# Editing a minibinder against a Tetrasphaera protein

The starting design was a four-helix minibinder of 94 residues, set against a mycothiol-dependent maleylpyruvate isomerase metal-binding domain-containing protein from Tetrasphaera.

Target sequence: MTAFAQTERDQLCDEFLVVGPDAPTLCEGWTTSHLATHLVVRDGRPDLIVGPMLPIVGGYAKNAVRAIRKQPWPDLVEAVRTGPPIYSPTALGPIDELVNLIEFFIHHEDVRRAAPQWEPRELPRAEEQAIWTALTRASRLMFRRSRVGVELISPYGRNRAKPVTPQGDVALDGLPSELVLAAYGRRAHARIEEVGSADAISALWASKLGLA

Starting binder: DEEFEAFFEGLADEFLAGLRERNRAANAGGLSPAERLRRITLQASFLLYLYLRMKYPGAETEDHIARVIEENPEESQAVYDYLFDRVQDVYDEL

Computed backbone of the complex, before any changes:
Amino acid sequence: MTAFAQTERDQLCDEFLVVGPDAPTLCEGWTTSHLATHLVVRDGRPDLIVGPMLPIVGGYAKNAVRAIRKQPWPDLVEAVRTGPPIYSPTALGPIDELVNLIEFFIHHEDVRRAAPQWEPRELPRAEEQAIWTALTRASRLMFRRSRVGVELISPYGRNRAKPVTPQGDVALDGLPSELVLAAYGRRAHARIEEVGSADAISALWASKLGLA
Amino acid sequence: DEEFEAFFEGLADEFLAGLRERNRAANAGGLSPAERLRRITLQASFLLYLYLRMKYPGAETEDHIARVIEENPEESQAVYDYLFDRVQDVYDEL
């Protein structure tokens, strides 16, 4: 795990302890308890997520997830903080920026921005660069179903996520951290500028975007 | 579609390359057959989870992933079997 992914994990866990297990998140239907449980399962027991098709009894999988969530809150938070064993699939370095940094950054903001009052964090330049790299790697896939062209613009560069179409073109301008929130379905809680005709902007966000 | 499959295949290749290095560094050749199977299962399960989450919009929660599998059982099984075999090959190299 990169230093930034670990920092986001640590800071998310600090926030979990501040807000408690019953606070809202931007993940619809999930409290902080549900989110923390998801992260522990994702890290160490992904077989419990896909269990219906594995030779694992479904009742066992549901019971195991429930047992994880029923731990005392500090213990559940510590399990998120310490992360997986080194042999776990999520501890593998080559995909860490695309999978782990984005996962923990977004979910950290899912807790922070669900509060009635919040402000964007100031991230290190190197972290914004890492988020930019991950976002631009996935951008063509993410925006492939957009009805309009999409260009991502940040202080770290420009990326053509979808070629211009007859229906128009939209530029999304902001920090990589804000752009990735918008791209992953958190548009209402992202601080970005949308540049294009009203019709093109409406068409973009009416499109079914991937990875969200 | 072909663009998604190519993207995911590249991601899976990176995952497996990292797994090879991790296994070599951790001297994973001494694992019991049961521990080996457990690790292959976990790693293939994670890759299937990523595949489904990336392919199916809104497949973020465990309940959504379960529904996607129930609605697409043949695809889910075929992708899992493929990923399982690919992960197993990494352990067979030890």
């Amino acid at each position: 795990m990169t230093a930034f992914a670990q920092t986001e994990r640590d800071q998310l866990c600090d926030e979990f302890l501040v807000v408690g297990p019953d606070a809202p998140t931007l993940c619809e239907g999930w409290t902080t308890s549900h989110l923390a449980t998801h992260l522990v399962v994702r890290d160490g027991r992904p077989d419990l997520i896909v269990g219906p098709m594995l030779p694992i009894v479904g009742g066992y999988a549901k019971n195991a997830v429930r047992a994880i969530r029923k731990q005392p809150w500090p213990d559940l938070v510590e399990a998120v903080r310490t992360g997986p064993p080194i042999y776990s699939p999520t501890a593998l370095g080559p995909i860490d920026e695309l999978v782990n940094l984005i996962e923990f950054f977004i979910h950290h903001e899912d807790v922070r921005r669900a509060a009635p009052q919040w402000e964007p964090r100031e991230l290190p330049r190197a972290e914004e660069q890492a988020i930019w790299t991950a976002l631009t790697r996935a951008s063509r896939l993410m925006f492939r179903r957009s009805r309009v062209g999409v260009e991502l613009i940040s202080p770290y560069g420009r990326n053509r996520a979808k070629p211009v179409t007859p229906q128009g073109d939209v530029a999304l301008d902001g920090l990589p951290s804000e752009l990735v929130l918008a791209a992953y379905g958190r548009r209402a809680h992202a601080r970005i500028e949308e540049v294009g005709s009203a019709d093109a902007i409406s068409a973009l966000w009416a499109s079914k975007l991937g990875l969200a | 579609d072909e663009e998604f499959e190519a993207f995911f295949e590249g991601l899976a290749d990176e995952f497996l390359a990292g797994l090879r290095e991790r296994n070599r560094a951790a001297n994973a050749g001494g694992l019991s057959p049961a521990e080996r199977l457990r690790r292959i299962t976990l790693q293939a399960s994670f890759l299937l989870y990523l595949y489904l989450r990336m392919k199916y919009p809104g497949a973020e929660t465990e309940d959504h992933i379960a529904r996607v599998i129930e609605e697409n059982p043949e695809e889910s099984q075929a992708v899992y079997d493929y990923l399982f075999d690919r992960v197993q090959d990494v352990y067979d190299e030890l």

All structures and binding changes described here came from computer modelling, with nothing measured.

The binder's first helix laid F7, L11 and F15 against a largely nonpolar surface that included target P89, L92, I95, L98 and L141. Binder E14 formed a salt bridge with target R137, and binder R22 hydrogen bonded to the target backbone. The second helix set F46 against target P46, P89 and T90, and Y49 against target I49. The last two helices lay along target H38, I49, V50 and M53.

Each round edited the parent sequence, meaning the best binder up to that point.

## Round 1: E14->D, F15->M, L42->M, F46->V

Computed binding fell sharply with these edits. No reliable pose emerged, so the new contacts were unknown. In the first helix, aspartate shortened the side chain that reached target R137, and methionine replaced the ring beside target P89, L92 and I95. In the second, methionine replaced the leucine beside target D47, and valine took the place of F46. Losing both rings may have removed too much nonpolar surface.

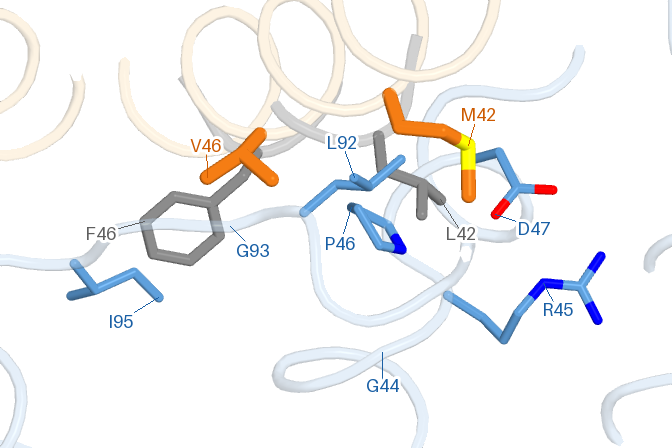
Binder edits F46->V and L42->M with target residues including P46, D47, L92 and I95, showing old side chains in gray, new ones in orange and the target's residues in blue. The close-ups each come from a single predicted structure, whose polar contacts are dashed; a bond that most other predictions lack is treated as absent in the text.

## Round 2: F7->Q, E14->Y, R38->Y, R39->V

This combination was expected to hurt. Binder F7 had touched target R137, A138 and L141, whereas the polar glutamine kept only L141. Binder Y14 reached target I95 but gave up the salt bridge to R137. On the second helix, Y38 and V39 only grazed target Y87. A looser hold around target R137 was one plausible cause.

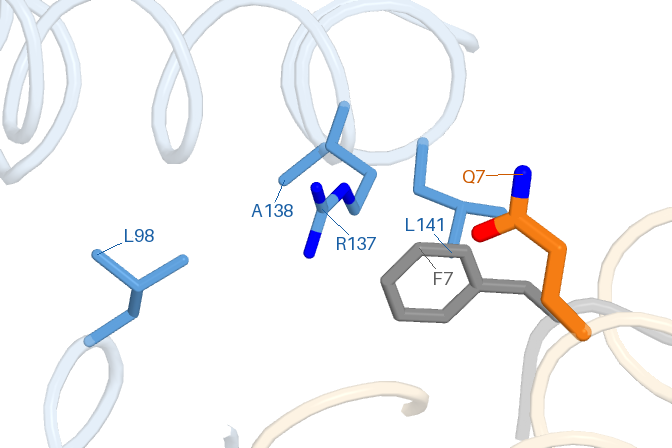
Binder edit F7->Q with target L98, R137, A138 and L141.

## Round 3: A66->S, S76->I

Computed binding stayed about level. Position 66, in the third helix, had no lasting target contact as either alanine or serine. In the fourth helix, S76 had touched target M53, and isoleucine lost that contact, suggesting that it mattered little. The parent sequence was retained.

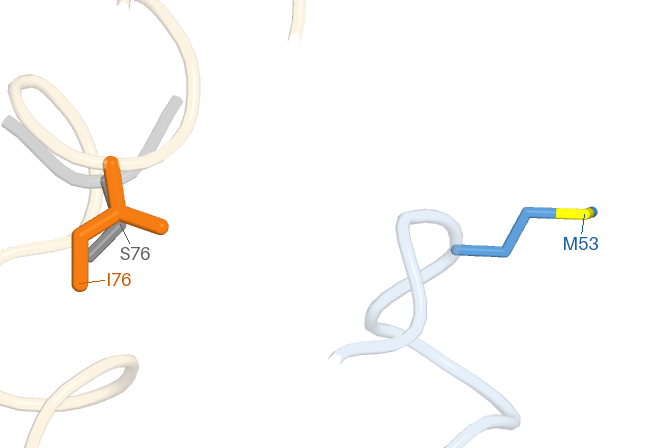
Binder edit S76->I with target M53.

## Round 4: R38->V, Y49->F, S76->P, Q77->L

Together, these edits were expected to hurt badly. Binder V38 lost the arginine's faint contact with target Y87. Binder F49 still met target I49 and added H38, while binder P76 and L77 both stayed against target M53. Elsewhere, binder Q43 lost its hydrogen bond to the backbone of target Y87. These modest changes hardly explained so large a drop, although proline, lacking a backbone NH, may have strained the fourth helix.

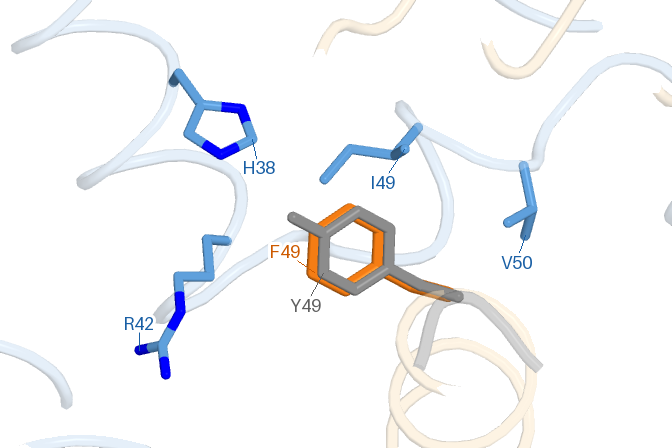
Binder edit Y49->F with target H38, R42, I49 and V50.

## Round 5: G10->Y, Y49->L, E60->D, E62->Y

Computed binding went down steeply, and the model could not place the binder with confidence. Tyrosine added bulk at first-helix position 10, which had made no stable contact, and leucine removed the ring beside target I49. Aspartate shortened the loop residue that had paired with target R186, while Y62 replaced an acid that had hydrogen bonded to target H38. Any of these could have contributed.

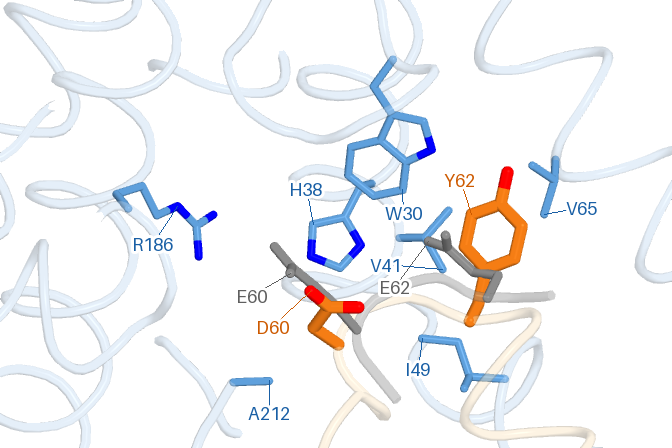
Binder edits E62->Y and E60->D with target residues including W30, H38, I49 and R186.

## Round 6: R38->Y, Y49->W

The pair lowered computed binding. Binder Y38 only brushed target G44 and R45, where arginine had brushed Y87. The larger W49 kept target I49 and also reached target R42. The contacts offered no clear reason for the decline, a reminder that touching more of a target need not mean fitting it better.

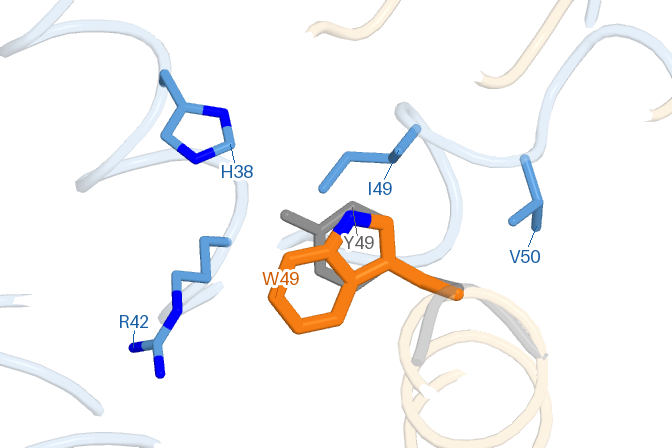
Binder edit Y49->W with target H38, R42, I49 and V50.

## Round 7: E3->K, L11->K, Q43->D, L50->A

A large loss of computed binding followed, with no dependable pose. Binder K3 put a positive charge where glutamate had skirted target R140 and R144, and K11 put another where leucine had met the nonpolar target I95 and L98. Binder D43 replaced the hydrogen bond donor to the backbone of target Y87, and A50 shrank the side chain beside target V99. Charge repulsion and lost nonpolar contact were both plausible costs.

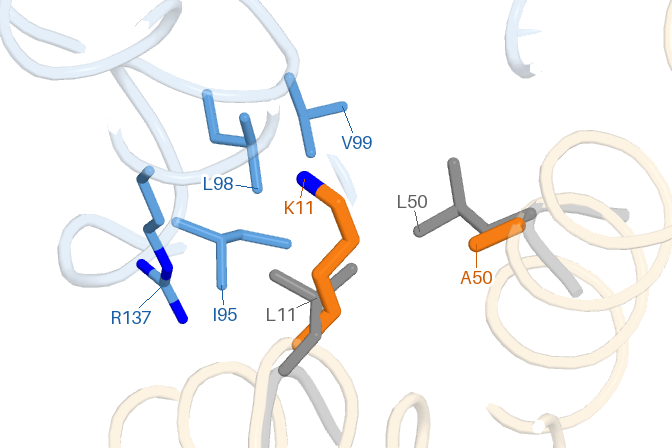
Binder edits L11->K and L50->A, laid onto the parent sequence's pose, with target I95, L98, V99 and R137.

## Round 8: F7->I, Y49->F

These two edits were expected to hurt. Like glutamine earlier, binder I7 kept target L141 but lost R137 and A138, so being nonpolar seemed insufficient to replace the ring's reach. Binder F49 stayed against target I49 without the tyrosine hydroxyl. Neither edit was tried alone, leaving their shares uncertain.

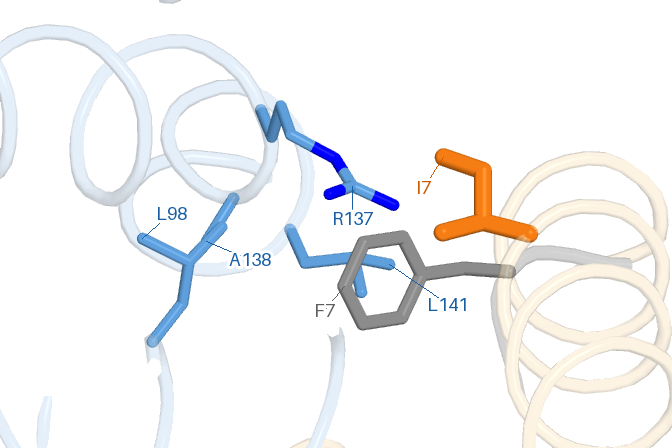
Binder edit F7->I with target L98, R137, A138 and L141.

## Round 9: A26->L, D63->E

Computed binding went up. Neither old residue had held a lasting target contact. Binder L26, in the first helix, now reached target I86, while binder E63, in the third, lightly touched target W30. Binder L42 also gained target P46 and Y87. The added nonpolar contact may have explained the gain, and both edits entered the parent sequence.

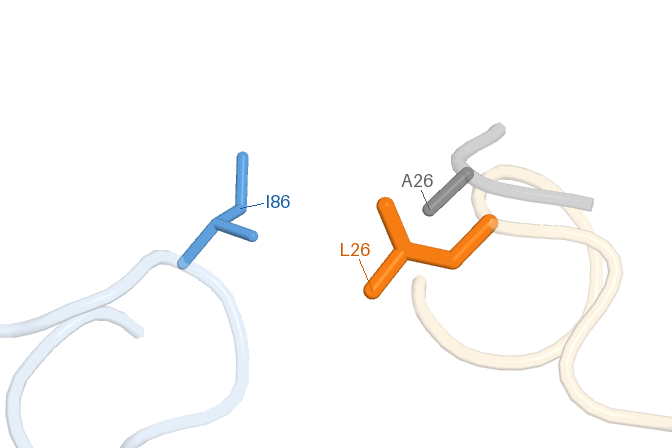
Binder edit A26->L with target I86.

## Round 10: D1->V, F15->H, R39->V, F46->D

This set was expected to hurt severely. The pose shifted, and binder V1 lost the terminal salt bridge to target R144. Binder H15 traded target P89 and L92 for I95, and binder V39 traded target Y87 for T90. Binder D46 kept target P46 and met I95, but lost R42, P89 and T90. Polar groups probably suited the sites of the two phenylalanines poorly.

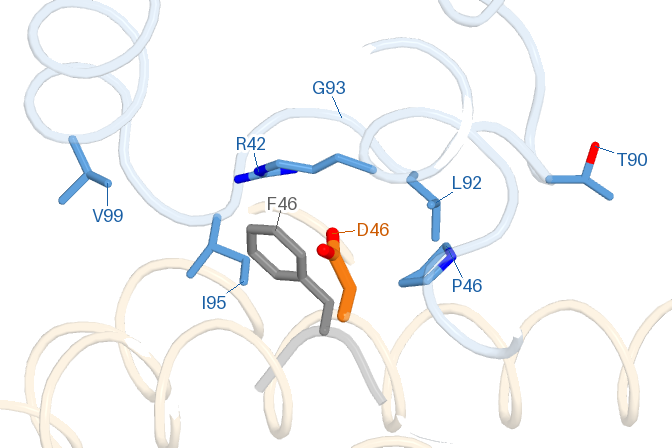
Binder edit F46->D with target residues including R42, P46, T90, I95 and V99.

## Round 11: R22->Y, F46->Y

With the two tyrosines, computed binding dropped a long way. Binder Y22 preserved the arginine's contacts with target I86 and L92 and added a hydrogen bond to the backbone of Y87. Binder Y46 kept target P46, P89 and T90 but lost R42. The contacts that binder L26 and L42 had gained in round 9 also disappeared. Either the bulk at 22 or the hydroxyl at 46 might have disturbed the fit.

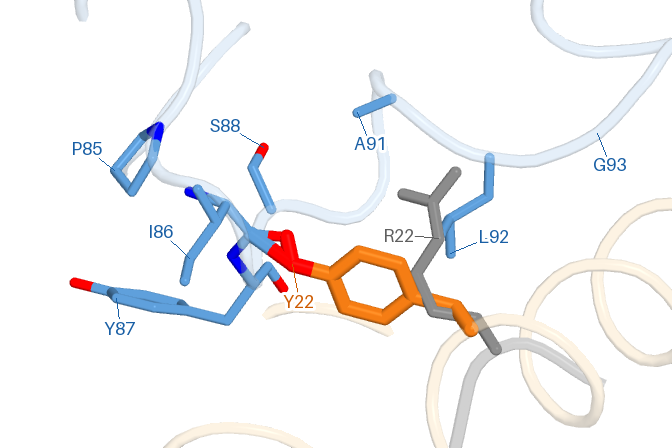
Binder edit R22->Y with target residues including I86, Y87, A91 and L92.

## Round 12: R22->Q, F46->N

Computed binding went down heavily. Binder Q22 still hydrogen bonded to the backbone of target I86 and touched L92. The small, polar N46 kept only target P46, losing R42, P89 and T90. That loss made position 46 the likelier cause, though the edits were not separated.

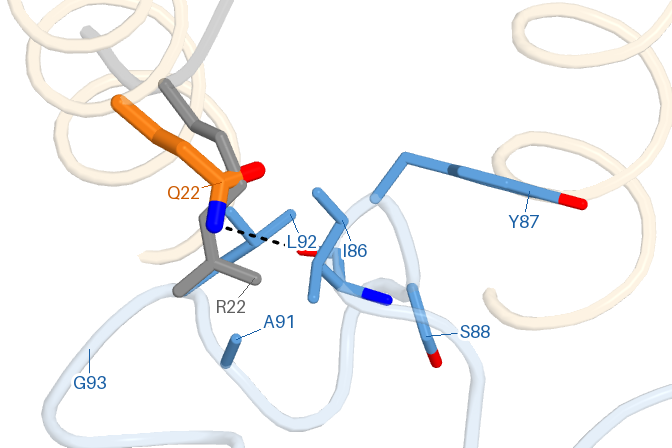
Binder edit R22->Q with target residues including I86, Y87, A91 and L92.

## Round 13: E3->L, L11->F, K55->F, E62->D

These edits were expected to help. In a shifted pose, binder L3 exchanged a salt bridge to target R140 for side-chain contact with R140 and R144. Binder F11 reached target R137 and A138, where leucine had only grazed L98. In the second helix, K55 had skimmed target R145, whereas F55 lay against target L141 and R144 and made a backbone hydrogen bond to the latter. Binder D62 kept target I49 and the hydrogen bond to H38, and added W30.

Arginine has a nonpolar stalk beneath its charged tip, which may explain why leucine and phenylalanine suited this basic patch. All four edits were carried forward.

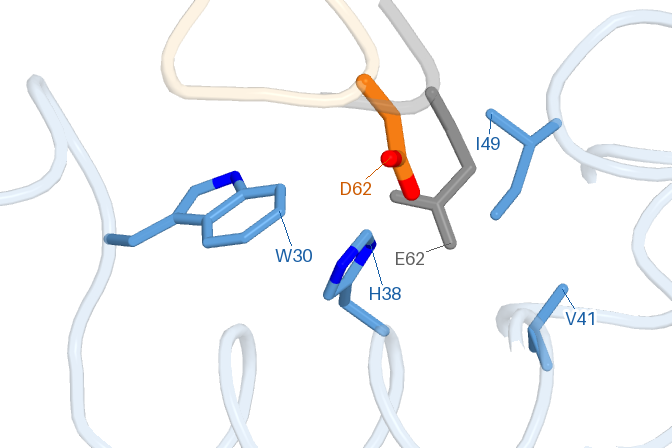
Binder edit E62->D with target W30, H38, V41 and I49.

## Round 14: R39->M, L48->Y

Computed binding was essentially unchanged. On the second helix, M39 touched target P89 just as arginine had. Binder Y48 kept target V50 but lost M53, while binder L52 gained V50. Binder R22 also lost hydrogen bonds to the target backbone, with little apparent net cost. Neither edit was kept.

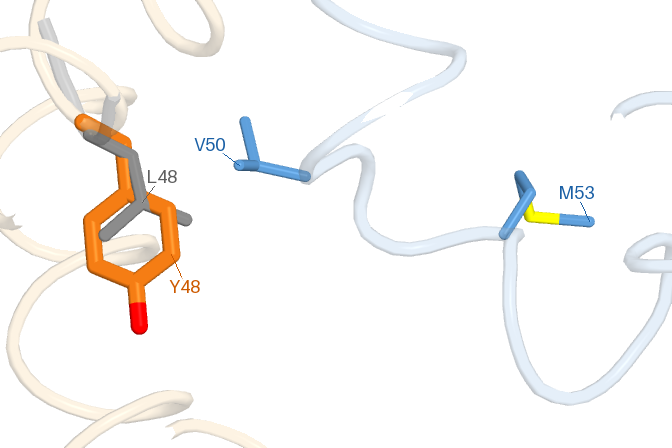
Binder edit L48->Y with target V50 and M53.

## Round 15: G18->A, R22->V

Computed binding rose with this pair. In the first helix, G18 had lacked a stable contact, and alanine now touched target I95. Binder V22 gave up hydrogen bonds to the backbone of target I86, S88 and A91, but kept L92 and gained Y87. Alanine favors helices more than glycine does, and small nonpolar groups may have fitted this surface more snugly. Both edits were kept.

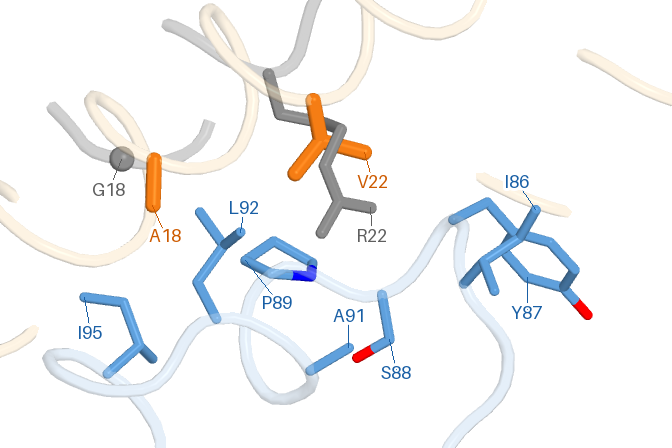
Binder edits R22->V and G18->A with target residues including Y87, L92 and I95.

## The final design

Round 15 gave the best design overall, with a confidently modelled interface and far better computed binding than the start. It carried E3->L, L11->F, G18->A, R22->V, A26->L, K55->F, E62->D and D63->E.

Final binder: DELFEAFFEGFADEFLAALREVNRALNAGGLSPAERLRRITLQASFLLYLYLRMFYPGAETDEHIARVIEENPEESQAVYDYLFDRVQDVYDEL

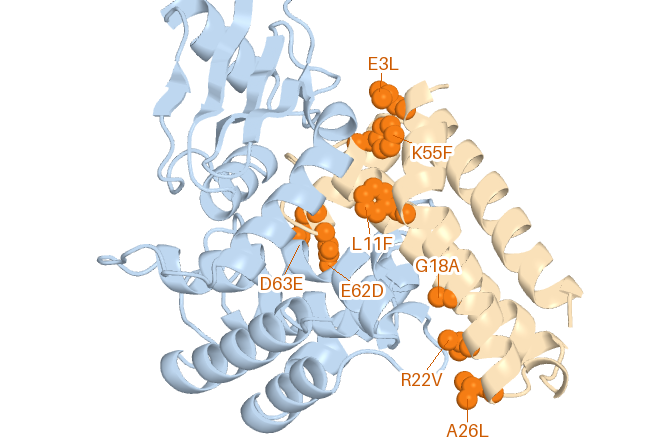
The whole final complex, with the target in pale blue, the binder in pale orange and side chains that differ from the start as orange spheres.

## What this target wants from a binder

The predictions favored a long nonpolar face on the binder's first helix, although grouped edits left individual credit uncertain. Binder L3, F7 and F11, joined by F55, covered target L141 and the nearby arginines. Further along, binder F15 met target P89, the small A18 and V22 met target I95 and L92, and binder L26 reached target I86.

On the second helix, the predictions favored phenylalanine at 46, against target P46, T90 and V99, and tyrosine at 49, against target H38, R42 and I49. Every variant that replaced either ring, or binder F7 or F15, lost computed binding. Useful polar partners appeared to be a glutamine at binder 43 for the backbone of target Y87 and an acid at binder 62 for target H38.

The modelled results argued against shrinking those rings, placing charges against nonpolar patches, adding lysine beside the target's arginines, or putting proline within a helix.